# Substitutions in a minibinder against Exosporium protein C

A glutamine on one strand of Exosporium protein C, from Paenibacillaceae, offered a hydrogen-bonding point beside a largely nonpolar stretch of surface. A 76-residue minibinder was modelled across this site. All structures and binding outcomes here were computed, and none has been checked by experiment.

Target sequence: MAVLIEHVINVPTPITNGAAIDIPQTPAGQGIALVRVTIPAQYPVNRVQLDATVGLQGIAGIPRVLFRVFRDGTEIYYGLQGIETGLETFSLTSFIAADINVAPGVHDYVLSVEKLGAATQARVIGPIVFTALATA

Starting binder sequence: GFSDDDDEDEEVEALMREMLRFMRRFFRRNGGSARARRLVRMFRRMMRAIADDEDLSPAEKRAQLRWNFRMFRRIA

Co-folded model of the target and the binder:
Amino acid sequence: MAVLIEHVINVPTPITNGAAIDIPQTPAGQGIALVRVTIPAQYPVNRVQLDATVGLQGIAGIPRVLFRVFRDGTEIYYGLQGIETGLETFSLTSFIAADINVAPGVHDYVLSVEKLGAATQARVIGPIVFTALATA
Amino acid sequence: GFSDDDDEDEEVEALMREMLRFMRRFFRRNGGSARARRLVRMFRRMMRAIADDEDLSPAEKRAQLRWNFRMFRRIA
Repeated sequence: MAVLIEHVINVPTPITNGAAIDIPQTPAGQGIALVRVTIPAQYPVNRVQLDATVGLQGIAGIPRVLFRVFRDGTEIYYGLQGIETGLETFSLTSFIAADINVAPGVHDYVLSVEKLGAATQARVIGPIVFTALATA
Repeated sequence: GFSDDDDEDEEVEALMREMLRFMRRFFRRNGGSARARRLVRMFRRMMRAIADDEDLSPAEKRAQLRWNFRMFRRIA
């Protein structure tokens, strides 16, 4: 039987056009959401499932958006989403990331975006939902 | 009206300085730990990307920097 350690939800904006964040060129990135998870010392064997949903808009060219998730500044996940300015100018991207046997203590998970391709432009327009489910 | 419109770029710089001061205090309060160092490094990199983005107006830069600052304040 699984033990619930913590379920944390961050919703900077729940709607399309609730944000207007220009996505910077790799490698710097822009943080868009954060969740904090505390792992008690009694659960050294654990799982942290991260879920994200992010609304994007392609502004110029065929941008490729790189999503990264950091635990306390260390990258634990990345994924790419292509978008364009024609038929696929709007994207609602959802993904799951997993972190396993996270050390006891307080951890901050940051979701960030950056784009590949200097001649392209993309924007986070919302929604932005980022959650963590820690179990043992 | 008669605001200091010439100072919009200075307002971006001032906000960055405020954020950096806050981050340095956070780092010191946390004993210079590896966790604190990595978090500060990550946020500084993000701030630099915003400041250097030629497609953003000063107002947009301030808004995105404030977005980062809100996240960092939740860490601290």

That glutamine, target Gln30, formed hydrogen bonds with Gln64 and Asn68 on the binder's third helix. Along the same helix, Trp67, Met71 and Ile75 covered nonpolar target residues, including the strand from Gly31 to Leu34. From the binder's second helix, Met42 rested on target Phe70 and Val110, and Arg35 formed salt bridges with target Asp72 and Asp108. Each new design was made from, and compared with, the best one so far, called the working design.

## R38N, E60Q and Q64N

With R38N, E60Q and Q64N, the design came out ahead in the prediction and became the working design. Binder Glu60 had made no steady contact, whereas Gln60 hydrogen-bonded to target Asp22, plausibly because a neutral amide approaches an acid more easily. Binder Asn64 retained the bonds to target Gln30 and the Asp22 backbone, while binder Asn38 gave up the arginine's bonds to target Asp72 and Thr74. In the binder's loop, Asp55 gained a salt bridge with target Lys115. No single substitution could be credited.

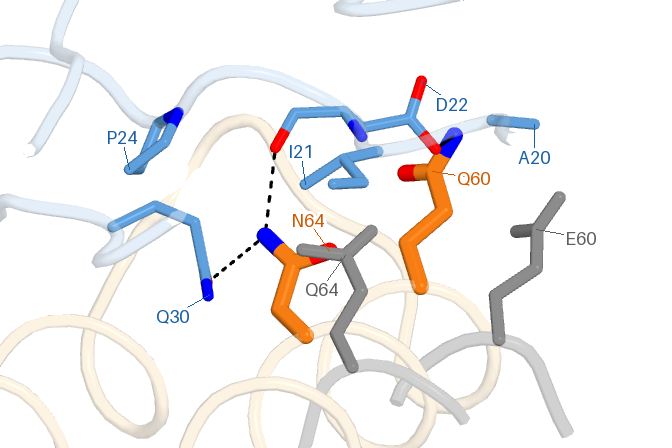
Q64N and E60Q near target Asp22 and Gln30, with old side chains in gray, new ones in orange and target residues in blue. Here and below, any dashes link polar atoms that lie close in one sampled model; the text counts only contacts that most of the models share.

## R35Y, L39R, F43W and R74T

Combining R35Y, L39R, F43W and R74T made the design far less likely to bind, by the model, and it was dropped. It could not be placed reliably on the target, so its contacts were unknown. Binder Arg35 had paired with target Asp108, and binder Leu39 and Phe43 had touched target Asp72 and Val110, respectively. Losing the charge pair or crowding this face of the second helix may have contributed.

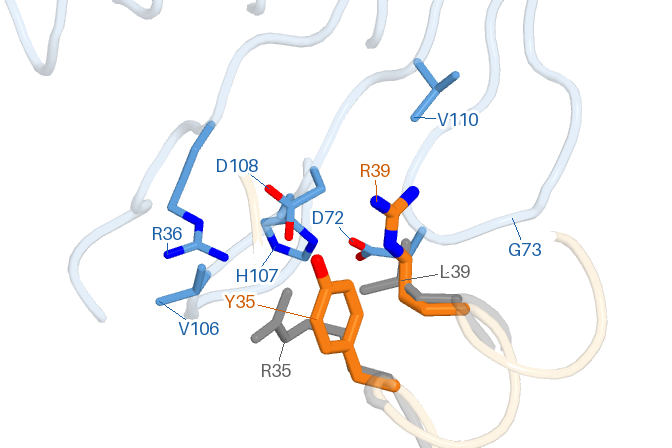
R35Y and L39R laid onto the earlier design's pose, near target Arg36, Asp72 and Asp108.

## D53I, D55E, N64F and M71T

The design carrying D53I, D55E, N64F and M71T was expected to be a much weaker binder and was set aside. Its position on the target was uncertain. Nonpolar side chains replaced binder Asp53 and Asn64, which had hydrogen-bonded to the target at Gln25, Asp22 and Gln30, and a small polar one replaced binder Met71 over the nonpolar strand. Any of these mismatches could have mattered.

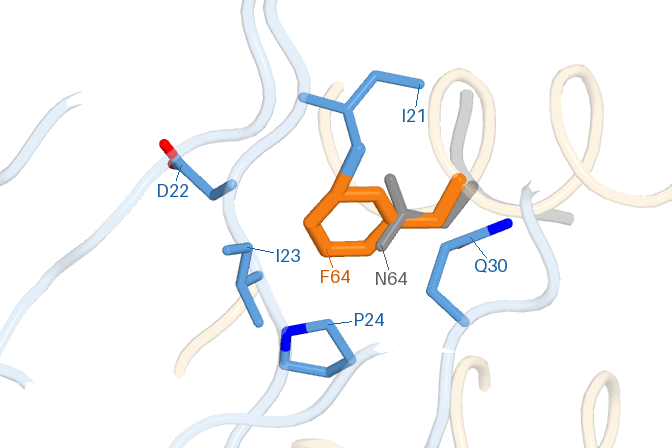
N64F beside target Ile21, Asp22, Pro24 and Gln30.

## M71A

On its own, M71A was expected to reduce affinity greatly, and it was not kept. Binder Met71 had lain across target Gly31, Ile32 and Ala33, but alanine only grazed target Leu34. A methyl group was probably too short to cover this stretch of strand from the third helix.

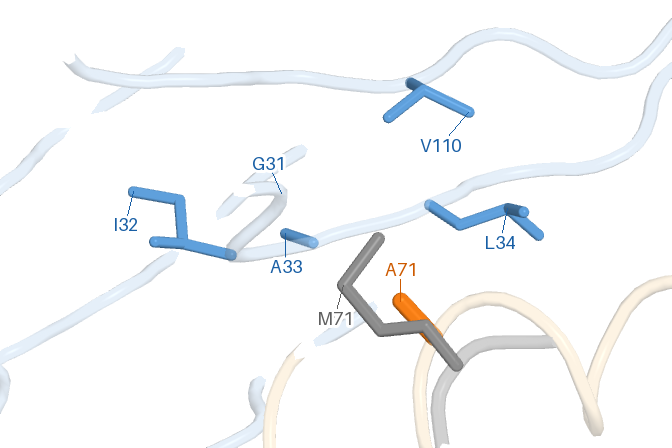
M71A opposite the target strand from Gly31 to Leu34.

## M71L

M71L was expected to enhance affinity, and it entered the working design. Binder Leu71 touched the same target residues as methionine had, Gly31, Ile32 and Ala33, so the contacts alone did not explain the gain. Leucine may have supplied the nonpolar bulk that alanine lacked, with less flexibility to lose on binding than methionine.

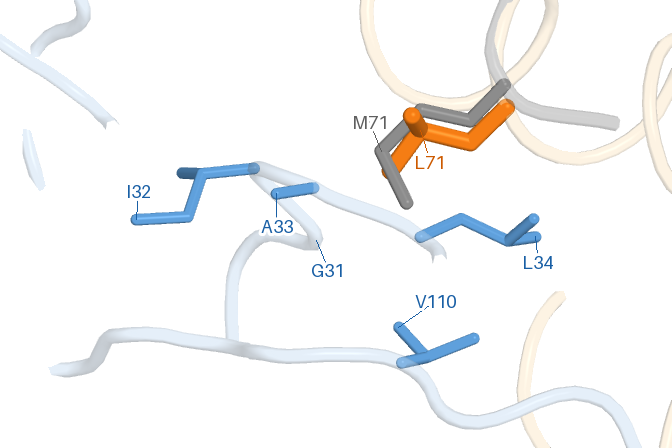
M71L opposite target Gly31, Ile32 and Ala33.

## Q60L, R74Y and I75L

With Q60L, R74Y and I75L, the design came out far behind in the prediction and was discarded. No dependable bound arrangement emerged. Leucine could not have reproduced the side-chain hydrogen bonding of binder Gln60, whose partner was target Asp22. However, binder Arg74 had also bonded to target Asn10, and binder Ile75 had rested on target Leu34 and Asp108, so the cause remained open.

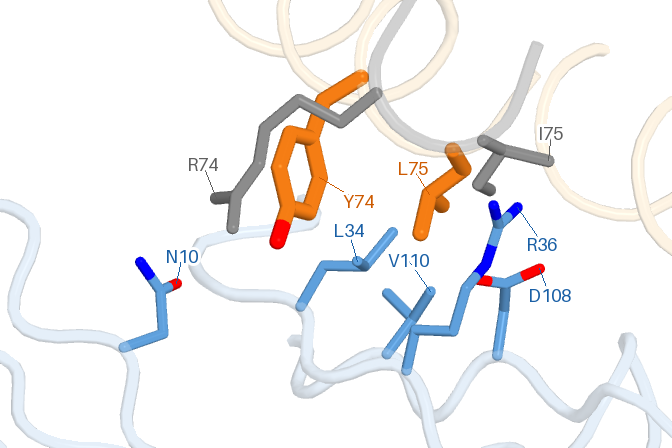
I75L and R74Y superimposed on the earlier design's pose, near target Asn10, Leu34 and Asp108.

## M46F

M46F left predicted affinity about the same, and the working design kept methionine. On the second helix, Met46 had touched target Ala28, Gly29 and Gln30. The ring stayed against Gly29 but otherwise reached target Phe70 and Ser112, while binder Asn68 lost its bond to target Gln30. The gains and losses may have cancelled.

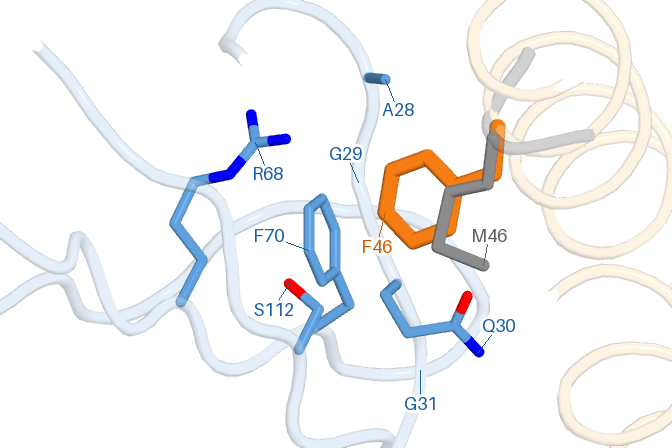
M46F among target Gly29, Phe70 and Ser112.

## N68D

The N68D design was about as likely to bind, by the model, and was not adopted. Like asparagine, binder Asp68 hydrogen-bonded to target Gln30 and the Gly31 backbone. The similar shape apparently preserved the fit, and the added charge brought no evident benefit.

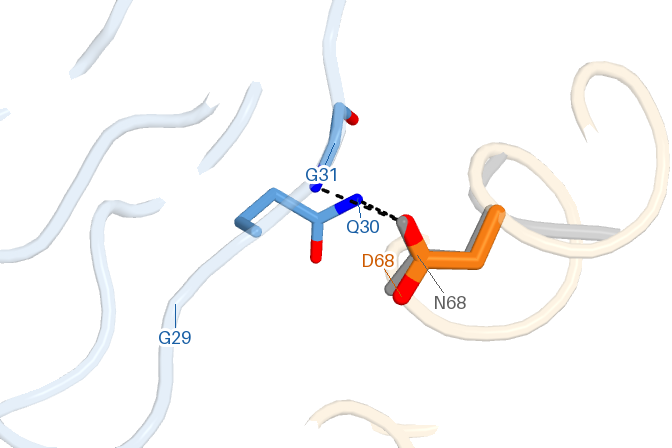
N68D beside target Gly29, Gln30 and Gly31.

## L39I and A49G

L39I and A49G, both on the second helix, were expected to give a stronger binder and were carried forward. Binder Ile39 leaned on target Asp72 as leucine had, and binder Gly49 lost most of alanine's contact with target Ala28. Neither local change explained the gain. Among several shifts elsewhere, binder Leu56 met target Pro24 and binder Asn68 bonded to the backbone of target Gly29, suggesting that the binder had settled a little differently.

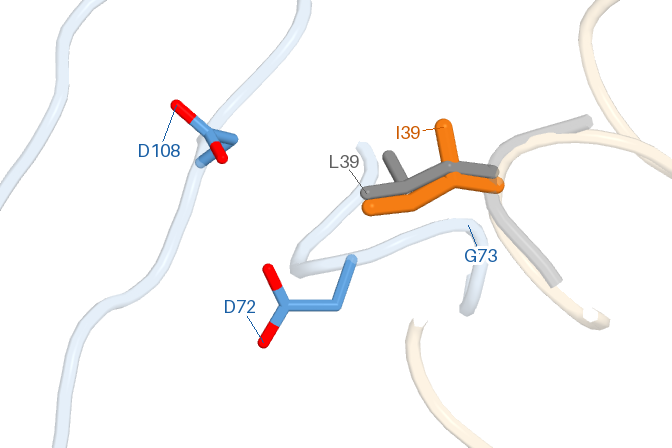
L39I near target Asp72, Gly73 and Asp108.

## N68D with Ile39 and Gly49 in place

Made in the updated working design, N68D came out about level in the prediction, so asparagine stayed. Binder Asp68 held the bonds to target Gln30 and Gly31 but lost the one to the Gly29 backbone, possibly because aspartate lacks a side-chain donor. Bonds regained by binder Trp67 and Arg74 may have compensated.

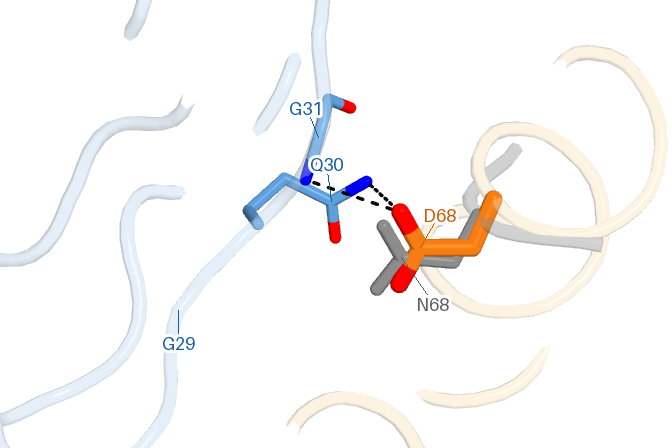
N68D facing the target segment from Gly29 to Gly31.

## M46F and A63R

Together, M46F and A63R were expected to have little effect on affinity, and neither was retained. Binder Phe46 again reached target Phe70 and Ser112. On the third helix, where Ala63 had lacked a steady partner, Arg63 formed a salt bridge with target Asp22. Binder Asn68 lost some contact, which perhaps offset these additions.

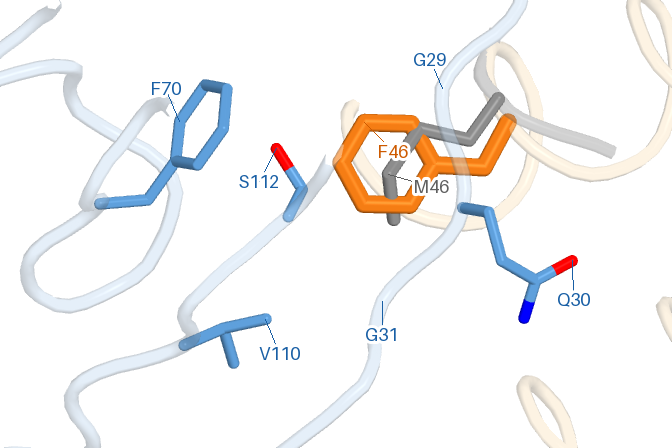
M46F near target Gly29, Phe70, Val110 and Ser112.

## A14R and A63R

With A14R and A63R, the design was expected to be neither a stronger nor a weaker binder, and the working design stood. Position 14, on the binder's first helix, made no steady target contact with either side chain. Binder Arg63 again paired with target Asp22. Surface salt bridges often barely repay the cost of displacing water, which may have applied here.

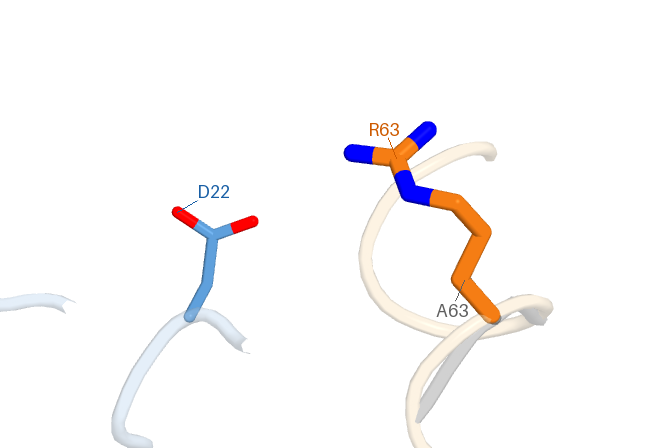
A63R beside target Asp22.

## R35E, N38L, D53G and R74K

R35E, N38L, D53G and R74K were together expected to reduce affinity sharply and were rejected. The modelled complex was too uncertain to yield contacts. Glutamate at binder position 35 would have faced target Asp72 and Asp108, the arginine's former partners. Repulsion was therefore a plausible cause, though it could not be separated from the other substitutions.

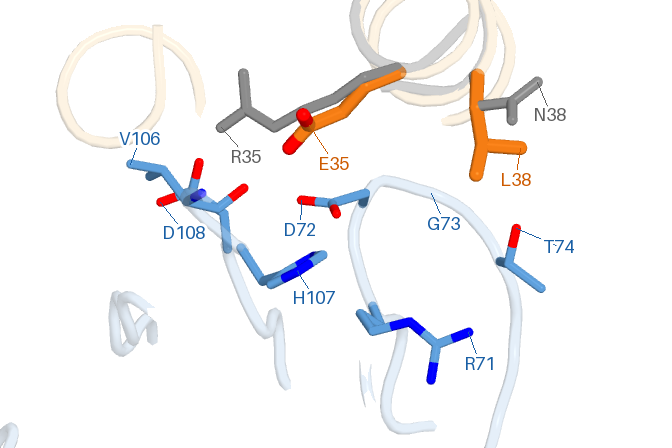
R35E and N38L laid onto the earlier design's pose, near target Asp72, Thr74 and Asp108.

## R35Y and I75L

R35Y with I75L made the design less likely to bind, by the model, and both were left out. Binder Tyr35 touched target Asp72 and hydrogen-bonded to target Asp108, but the salt bridges and the bond to the backbone of target Val106 were gone. Binder Leu75 reproduced isoleucine's contacts. This pointed toward the lost positive charge, without ruling out a cost from leucine.

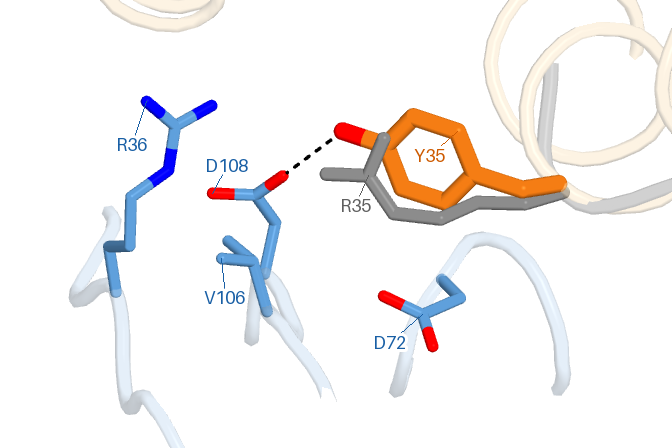
R35Y among target Arg36, Asp72, Val106 and Asp108.

## F27Y, N30E, W67I and R74Q

The design with F27Y, N30E, W67I and R74Q came out ahead in the prediction and became the working design. Binder Trp67 had touched target Pro12, Ile21 and Ile32 and bonded to the Gly31 backbone, whereas isoleucine kept only the nonpolar contact with Ile21. Binder Gln74 rested on target Leu34 as arginine had, and the first-helix positions had no steady target contact before or after. The contacts did not explain the improvement, and no substitution was tested alone.

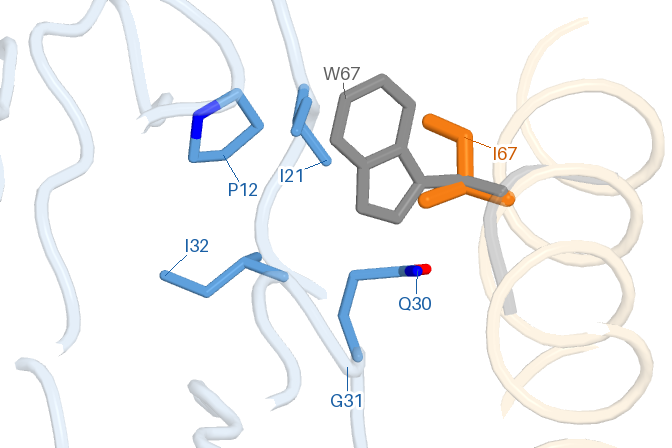
W67I near target Pro12, Ile21 and Ile32.

## S3A and M46F

S3A and M46F left the design roughly as likely to bind, by the model, and were not taken up. Binder position 3, in a loop, had no lasting target contact either way. Binder Phe46 added target Phe70 and Ser112 to methionine's contact with Gly29, again suggesting that the extra reach was worth little.

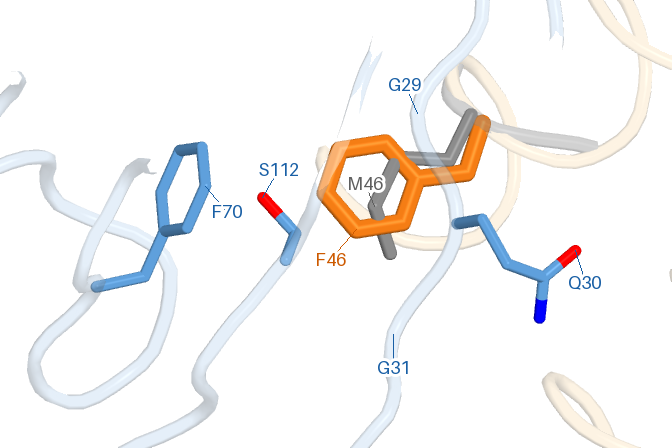
M46F beside target Gly29, Phe70 and Ser112.

## V40I, M46F and R62H

With V40I, M46F and R62H, the design came out about even in the prediction, leaving the working design unchanged. Binder positions 40 and 62 did not steadily engage the target before or after. Binder Phe46 made its familiar contacts with target Phe70 and Ser112, while binder Asn68 lost its bond to target Gly29, possibly an even trade.

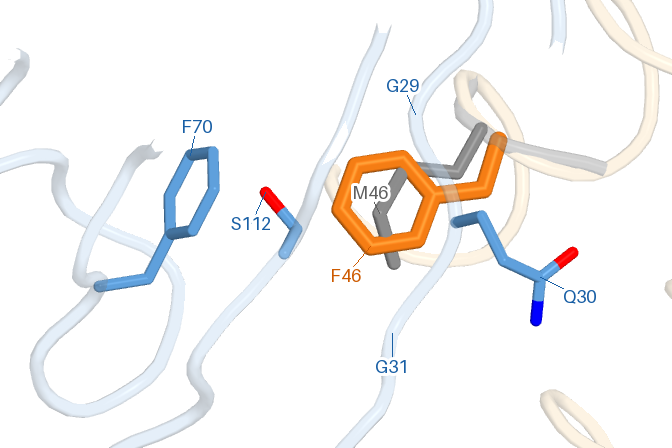
M46F with target Gly29, Gln30, Phe70 and Ser112.

## The final design

The best design overall carried F27Y, N30E, R38N, L39I, A49G, E60Q, Q64N, W67I, M71L and R74Q. It was expected to be a far stronger binder than the starting design, and its interface was modelled with confidence.

Final binder sequence: GFSDDDDEDEEVEALMREMLRFMRRFYRREGGSARARNIVRMFRRMMRGIADDEDLSPAQKRANLRINFRLFRQIA

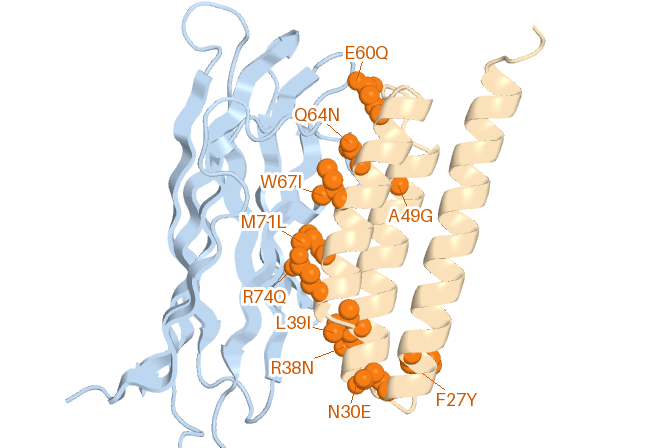
The whole final complex, with the target in pale blue, the binder in pale orange and side chains that differ from the start as orange spheres.

## What the predictions favored

The clearest preference was for a sizeable nonpolar side chain at binder position 71, over target Gly31 to Ala33. Single substitutions placed leucine ahead of methionine and alanine far behind. Around it, binder Ile67 covered target Ile21, binder Ile75 covered target Leu34, and binder Met42, which was never varied, covered target Phe70 and Val110.

Near target Asp22 and Gln30, the favored designs used hydrogen-bonding amides: binder Gln60, Asn64 and Asn68, with aspartate tolerated at 68. They also paired opposite charges, binder Arg35 with target Asp72 and Asp108, and binder Asp55 with target Lys115.

The predictions argued against replacing binder Arg35 with tyrosine or glutamate, and against nonpolar residues at binder positions 60 and 64, although that evidence came from combined substitutions. Extra contact was not enough in itself: neither a ring at binder position 46 nor a salt bridge from position 63 brought a predicted gain in affinity.